# A minibinder against a Bacillus helix-turn-helix protein

Let us begin with a tryptophan, the only one in our target, a helix-turn-helix protein from Bacillus. It sat on a helix near the end of the chain, with binder side chains gathered around its ring.

The target sequence was: MATLGDRIRGLRERDNLTQKALAEKLNIPHQNLSNYERGFRQPDYGTLIKIADFFKVSTDFLLKGEDFNKLAEPIPKYANDNYESKMSKEKALDALEWLLQYEKGKLRDK

The starting minibinder, 64 residues long, was: SRLTRKIYEKIDRLPEPIREAILRLIENGEADASAVMQVVEKYAIGKGITFAELARAIEKVRRQ

Every structure and outcome here came from prediction, and no affinity was measured. The tryptophan was target Trp98, and the binder approached it with helices 3 and 4. All edits were in the binder, and each variant was compared with the parent, meaning the best design up to that point.

## 1. Positions 41 and 57

With tryptophan in place of Glu41 and asparagine in place of Ala57, binding was predicted to be compromised. In the parent, Glu41 on helix 3 formed a salt bridge with target Lys77, while Ala57 on helix 4 touched target Trp98. The variant could not be placed reliably, and neither edit could be blamed alone.

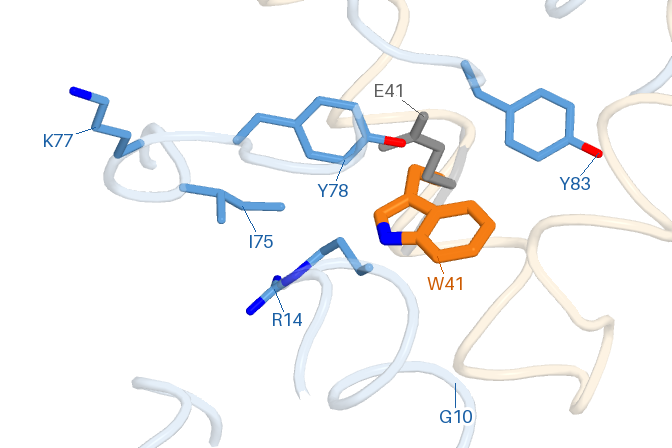
Tryptophan in place of Glu41, with the old side chain gray, the new one orange, and target residues including Arg14, Lys77 and Tyr78 blue. Here and below, any dashes link polar atoms that lie close in one sampled model; the description keeps to bonds found in a majority of the models.

## 2. Position 3

On this prediction, lysine in place of Leu3 made binding weaker. The leucine, on helix 1, had rested against target Leu93. A charge may have suited that greasy neighbor poorly, but there was no trustworthy pose to check.

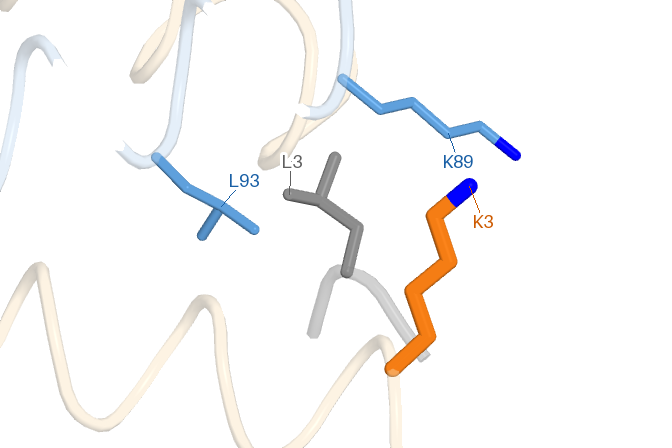
Lysine in place of Leu3, overlaid on the parent's pose near target Lys89 and Leu93.

## 3. Positions 42 and 51

Histidine in place of Lys42, with proline in place of Phe51, gave a binder expected to hold far more tightly than the parent. His42, on helix 3, kept target Phe61 and Leu71 as neighbors and added Phe68, an aromatic setting that plausibly favored a ring. Pro51 kept target Glu13 and Arg14 and added Gly10, from the start of helix 4, where proline is easily accommodated. The edits shared the credit, and both were carried forward.

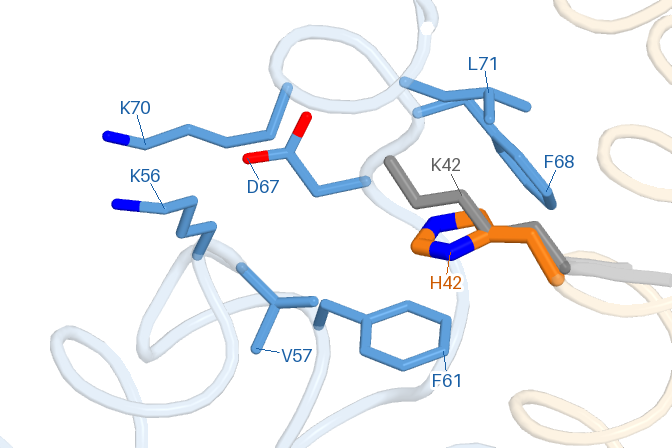
Histidine in place of Lys42, near target Phe61, Phe68 and Leu71.

## 4. Position 46

The variant with aspartate in place of Gly46 had much weaker computed binding. At the end of helix 3, the glycine backbone had hydrogen-bonded to target Arg7. Aspartate formed a salt bridge with that arginine instead, but binder Ile45 lost target Arg14 and binder Val40 lost target Leu99. Making room for a side chain apparently cost more than the charge pair returned.

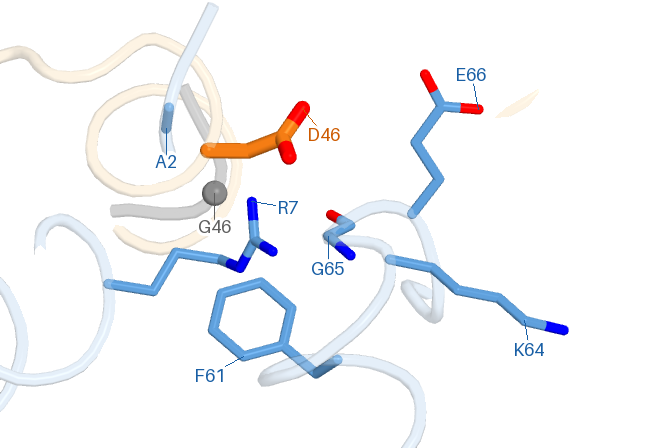
Aspartate in place of Gly46, near target Ala2, Arg7 and Gly65.

## 5. Position 43

Histidine in place of Tyr43 appeared detrimental to modelled binding. From helix 3, tyrosine had touched target Phe68, Trp98, Leu99 and Tyr102 and hydrogen-bonded to Glu103. Histidine kept that bond but packed only against Leu99, suggesting that it covered this hydrophobic patch less well.

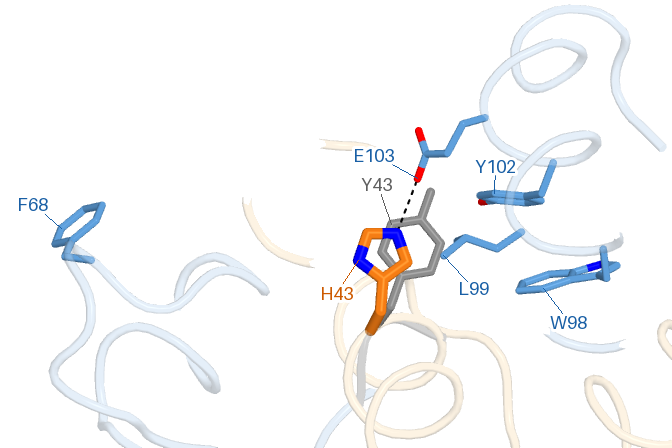
Histidine in place of Tyr43, near target Phe68, Leu99 and Glu103.

## 6. Positions 45 and 46

After leucine in place of Ile45 and alanine in place of Gly46, predicted binding moved sharply downward. Ile45 had nestled among target Arg7, Gly10, Leu11, Arg14 and Phe61, whereas leucine reached only Gly10 and Leu11. Ala46 kept the backbone bond to target Arg7 and added a methyl against Phe61 and Gly65. Either edit could have unseated the end of helix 3.

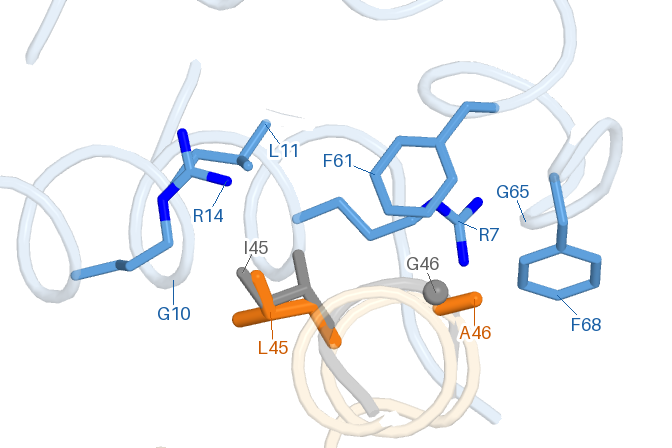
Leucine in place of Ile45 and alanine in place of Gly46, near target Arg7, Leu11 and Phe61.

## 7. Position 40

With leucine in place of Val40, binding was expected to suffer. Valine, midway along helix 3, had met target Ala95, Leu96, Trp98 and Leu99. Leucine lost the last two, and binder Ala44 also left Trp98. The larger side chain thus touched less, perhaps because it propped the helices apart.

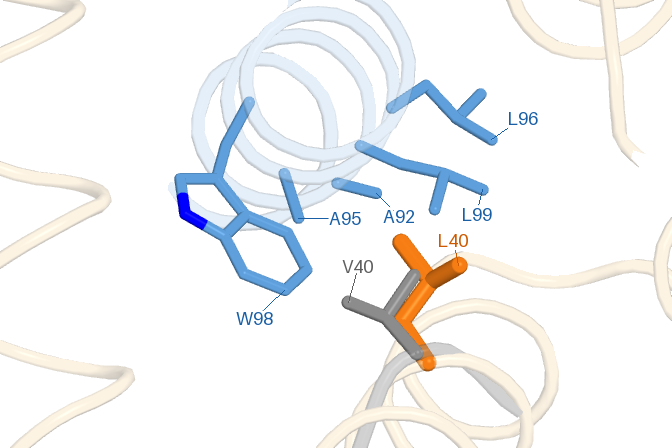
Leucine in place of Val40, near target Ala95, Leu96, Trp98 and Leu99.

## 8. Positions 45 and 54

By this calculation, leucine in place of Ile45 and valine in place of Leu54 made binding much weaker. Val54, on helix 4, still touched target Trp98. Leu45 again lost target Arg7, Arg14 and Phe61, and binder Pro51 slipped off target Gly10 and Glu13. The repeated pattern suggested that isoleucine's branching mattered, although that edit was never tested alone.

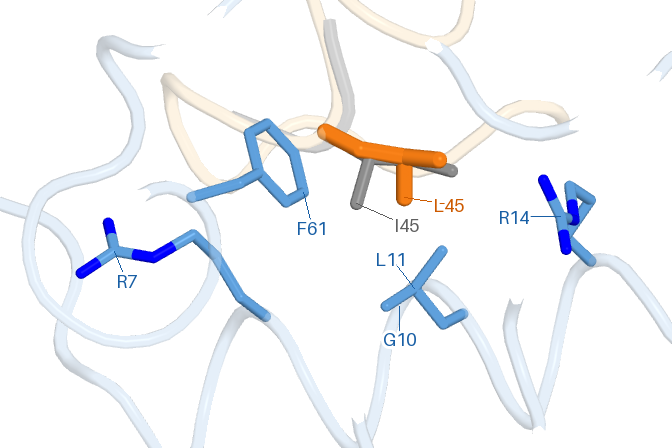
Leucine in place of Ile45, near target Arg7, Gly10, Leu11, Arg14 and Phe61.

## 9. Position 63

Leucine in place of Arg63 left predicted binding on par with the parent. Neither side chain, at the end of helix 4, made lasting contact with the target, which probably explained the indifference. The parent was retained.

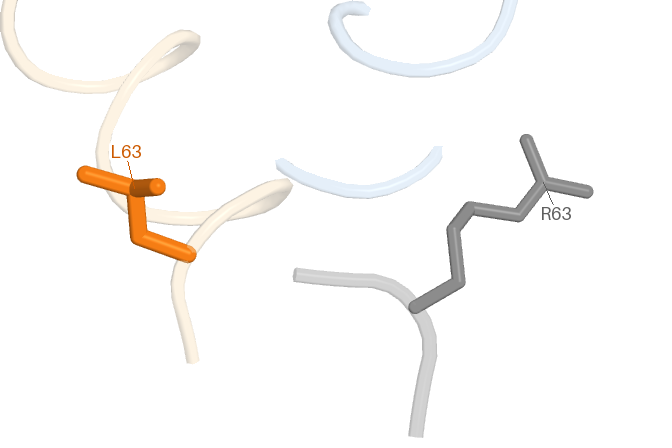
Leucine in place of Arg63, with the parent overlaid on the new pose and no target residue close enough to draw.

## 10. Positions 35 and 44

For isoleucine in place of Ala35 together with threonine in place of Ala44, computed binding was far weaker. On helix 3, Ala35 had only grazed target Tyr78, while Ala44 lay against target Trp98. Crowding by the branched replacements was conceivable, but without a dependable pose the cause stayed open.

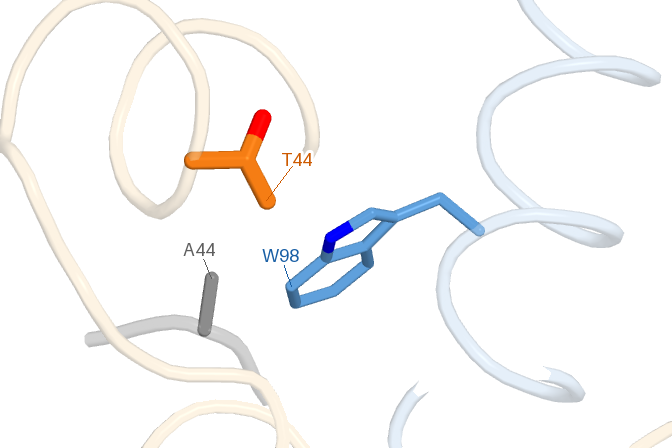
Threonine in place of Ala44, overlaid on the parent's pose beside target Trp98.

## 11. Position 43

Isoleucine in place of Tyr43 appeared beneficial to predicted binding. It kept target Phe68 and Leu99 while giving up Trp98, Tyr102 and the hydrogen bond to Glu103. On helix 1, binder Leu3 moved from target Leu93 to Lys86 and Glu90, and binder Thr4 gained a hydrogen bond to target Lys89. A compact side chain that still reached Phe68 may have let the whole binder settle differently. This became the parent.

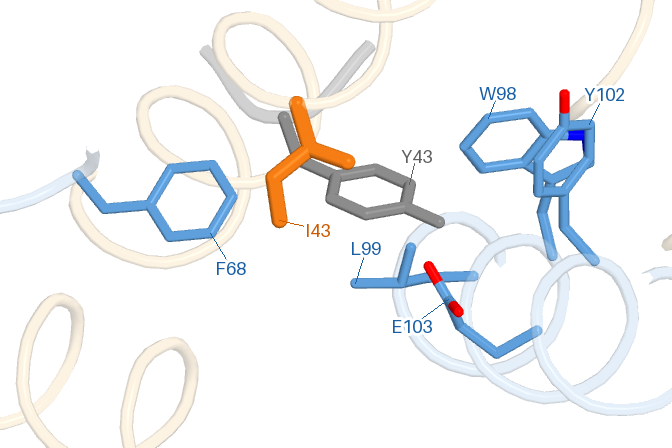
Isoleucine in place of Tyr43, near target Phe68, Trp98 and Leu99.

## 12. Position 38

Per the model, arginine in place of Gln38 moved binding neither up nor down. From helix 3, arginine kept glutamine's contact with target Tyr78, added Ile75, and hydrogen-bonded to the backbone of Leu71 and Glu73. The cost of ordering a long side chain may have offset those gains. Glutamine stayed.

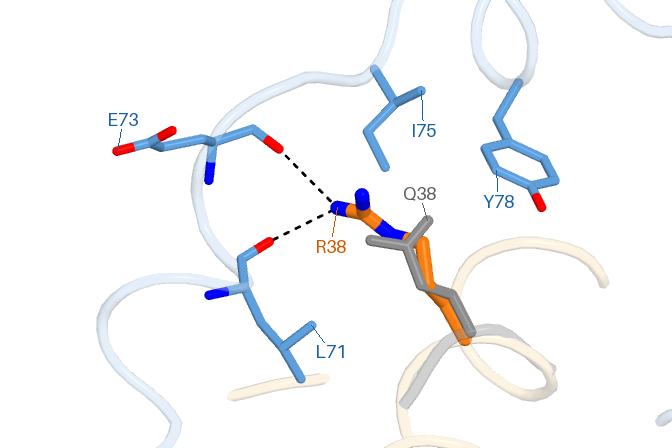
Arginine in place of Gln38, near target Leu71, Glu73, Ile75 and Tyr78.

## 13. Positions 54 and 61

With valine in place of Leu54 and leucine in place of Val61, binding was predicted to be impaired. Both helix 4 positions still touched target Trp98, but Leu61 lost target Glu97, and binder Leu3 and Val39 lost target Lys86 and Leu71, respectively. Shape around the tryptophan seemed to matter, even with hydrophobic character preserved.

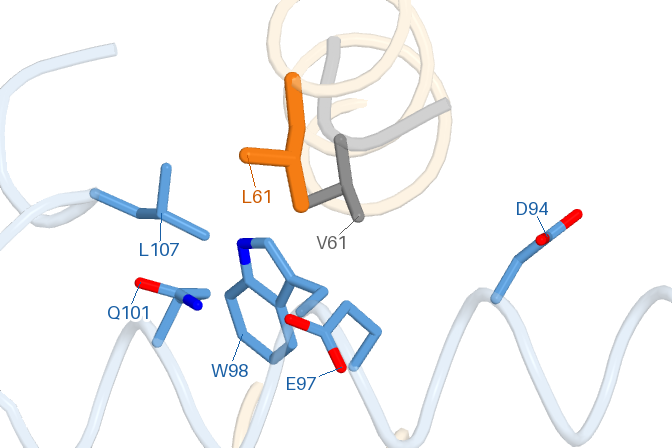
Leucine in place of Val61, near target Asp94, Glu97 and Trp98.

## 14. Positions 46 and 62

On this prediction, glutamine in place of Gly46 and aspartate in place of Arg62 weakened binding greatly. Gln46 lay against target Phe61, Gly65 and Phe68 but lost the backbone bond to Arg7. On helix 4, Asp62 gave up arginine's contact with target Asp94, whose charge it now shared. Either change could have been costly.

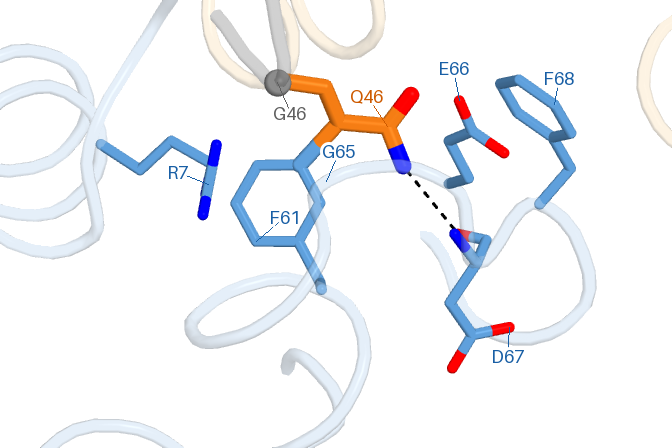
Glutamine in place of Gly46, near target Arg7, Phe61, Gly65 and Phe68.

## 15. Positions 43 and 51

Valine in place of Ile43, with tryptophan in place of Pro51, gave a binder expected to be much looser than the parent. Valine preserved the contacts with target Phe68 and Leu99. Tryptophan kept target Arg14 but lost Gly10 and Glu13. That made bulk at position 51 the likelier culprit, without clearing the valine.

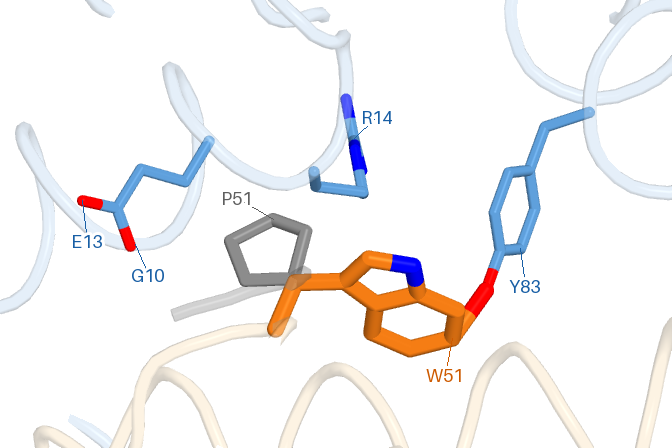
Tryptophan in place of Pro51, near target Gly10, Glu13 and Arg14.

## 16. Positions 43 and 47

The variant with tyrosine in place of Ile43 and histidine in place of Lys47 had weaker modelled binding. His47, ending helix 3, stayed on target Tyr102 and replaced a like-charge approach to Lys106 with a hydrogen bond. Tyrosine recovered its earlier contacts, however, and helix 1 lost target Lys86, Glu90 and the bond to Lys89. This looked like variant 11 in reverse.

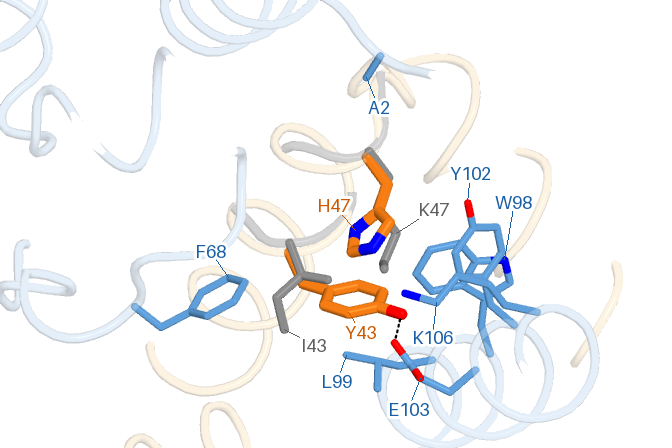
Tyrosine in place of Ile43 and histidine in place of Lys47, near target Tyr102, Glu103 and Lys106.

## 17. Positions 30 and 43

Methionine in place of Glu30 and arginine in place of Ile43 together appeared to help computed binding. In the loop before helix 3, glutamate had scarcely reached the target, whereas methionine settled against its Pro74 and Tyr78. Arg43 kept target Phe68 and Leu99 and added salt bridges to Glu66 and Glu103. Both edits made chemical sense, and both entered the new parent.

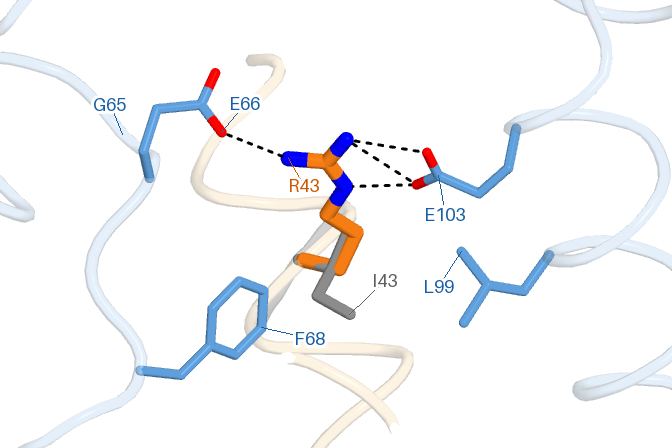
Arginine in place of Ile43, near target Glu66, Phe68, Leu99 and Glu103.

## 18. Position 41

After glutamine in place of Glu41, predicted binding moved downward. Glutamine still leaned on target Arg14 but lost the salt bridge to Lys77 and both the packing and the hydrogen bond with Tyr78. Since the two side chains were nearly the same size, the negative charge was probably what mattered.

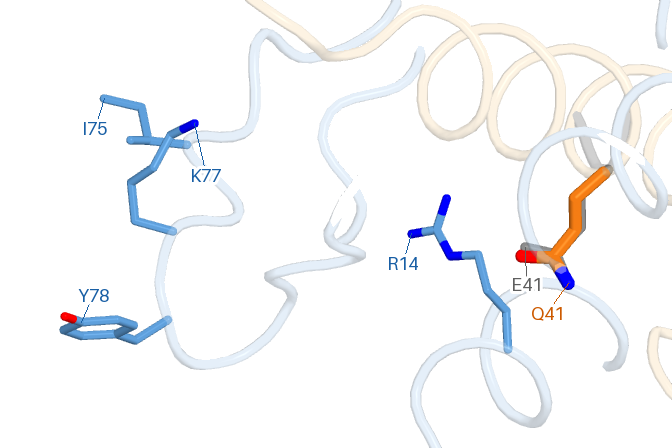
Glutamine in place of Glu41, near target Arg14, Lys77 and Tyr78.

## 19. Position 43

With asparagine in place of Arg43, binding was predicted to be essentially untouched. Asparagine kept target Phe68 but lost Leu99 and the salt bridges to Glu66 and Glu103. Those bridges therefore seemed dispensable, hinting that Met30 had contributed to the earlier gain. The parent kept its arginine.

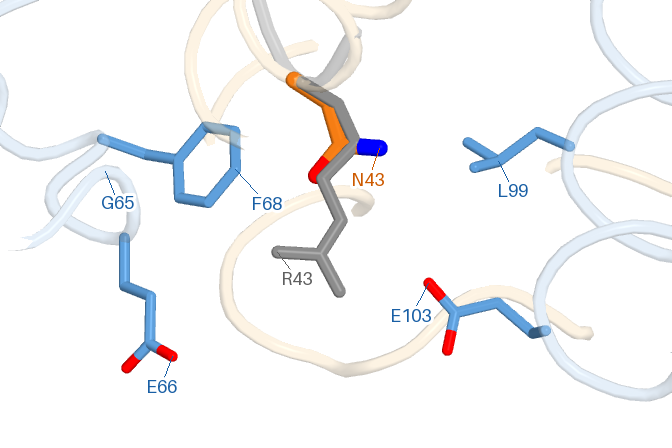
Asparagine in place of Arg43, near target Glu66, Phe68 and Glu103.

## What the predictions favored

The best design overall was variant 17: SRLTRKIYEKIDRLPEPIREAILRLIENGMADASAVMQVVEHRAIGKGITPAELARAIEKVRRQ

It differed from the start by Met30, His42, Arg43 and Pro51, and it ranked far higher, with a confidently predicted interface.

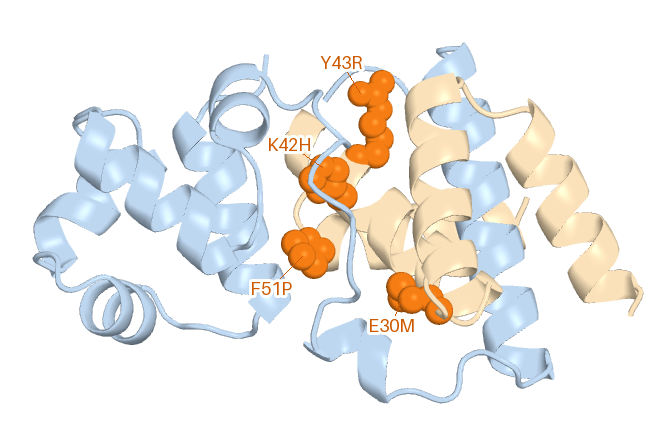
The whole final complex, with the target pale blue, the binder pale orange, and side chains that differ from the start as orange spheres.

So what did this target want? The predictions favored a closely fitted helix 3 carrying the interface. Binder Val40 suited the surface around target Trp98 and Leu99, and an acidic Glu41 suited target Lys77 and Tyr78. Binder Ile45 filled the space by target Leu11, Arg14 and Phe61, while Gly46 offered bare backbone to target Arg7. On helix 4, hydrophobic Leu54, Ala57 and Val61 covered the target's tryptophan.

Around that core, the predictions favored His42 and Pro51 as a pair, Met30 and Arg43 as another, and leucine over lysine at position 3. Position 43 accepted varied chemistry, with the better choices all nonaromatic and in touch with target Phe68.

The single edits argued against removing the charge at 41, lengthening the side chain at 40, or putting histidine at 43 or aspartate at 46. Paired edits cautioned, less directly, against other side chains at 46, leucine at 45, tryptophan at 51, and reshaping the residues around target Trp98. Above all, the predictions favored preserving the close fit of helix 3 over adding polar contacts at its expense.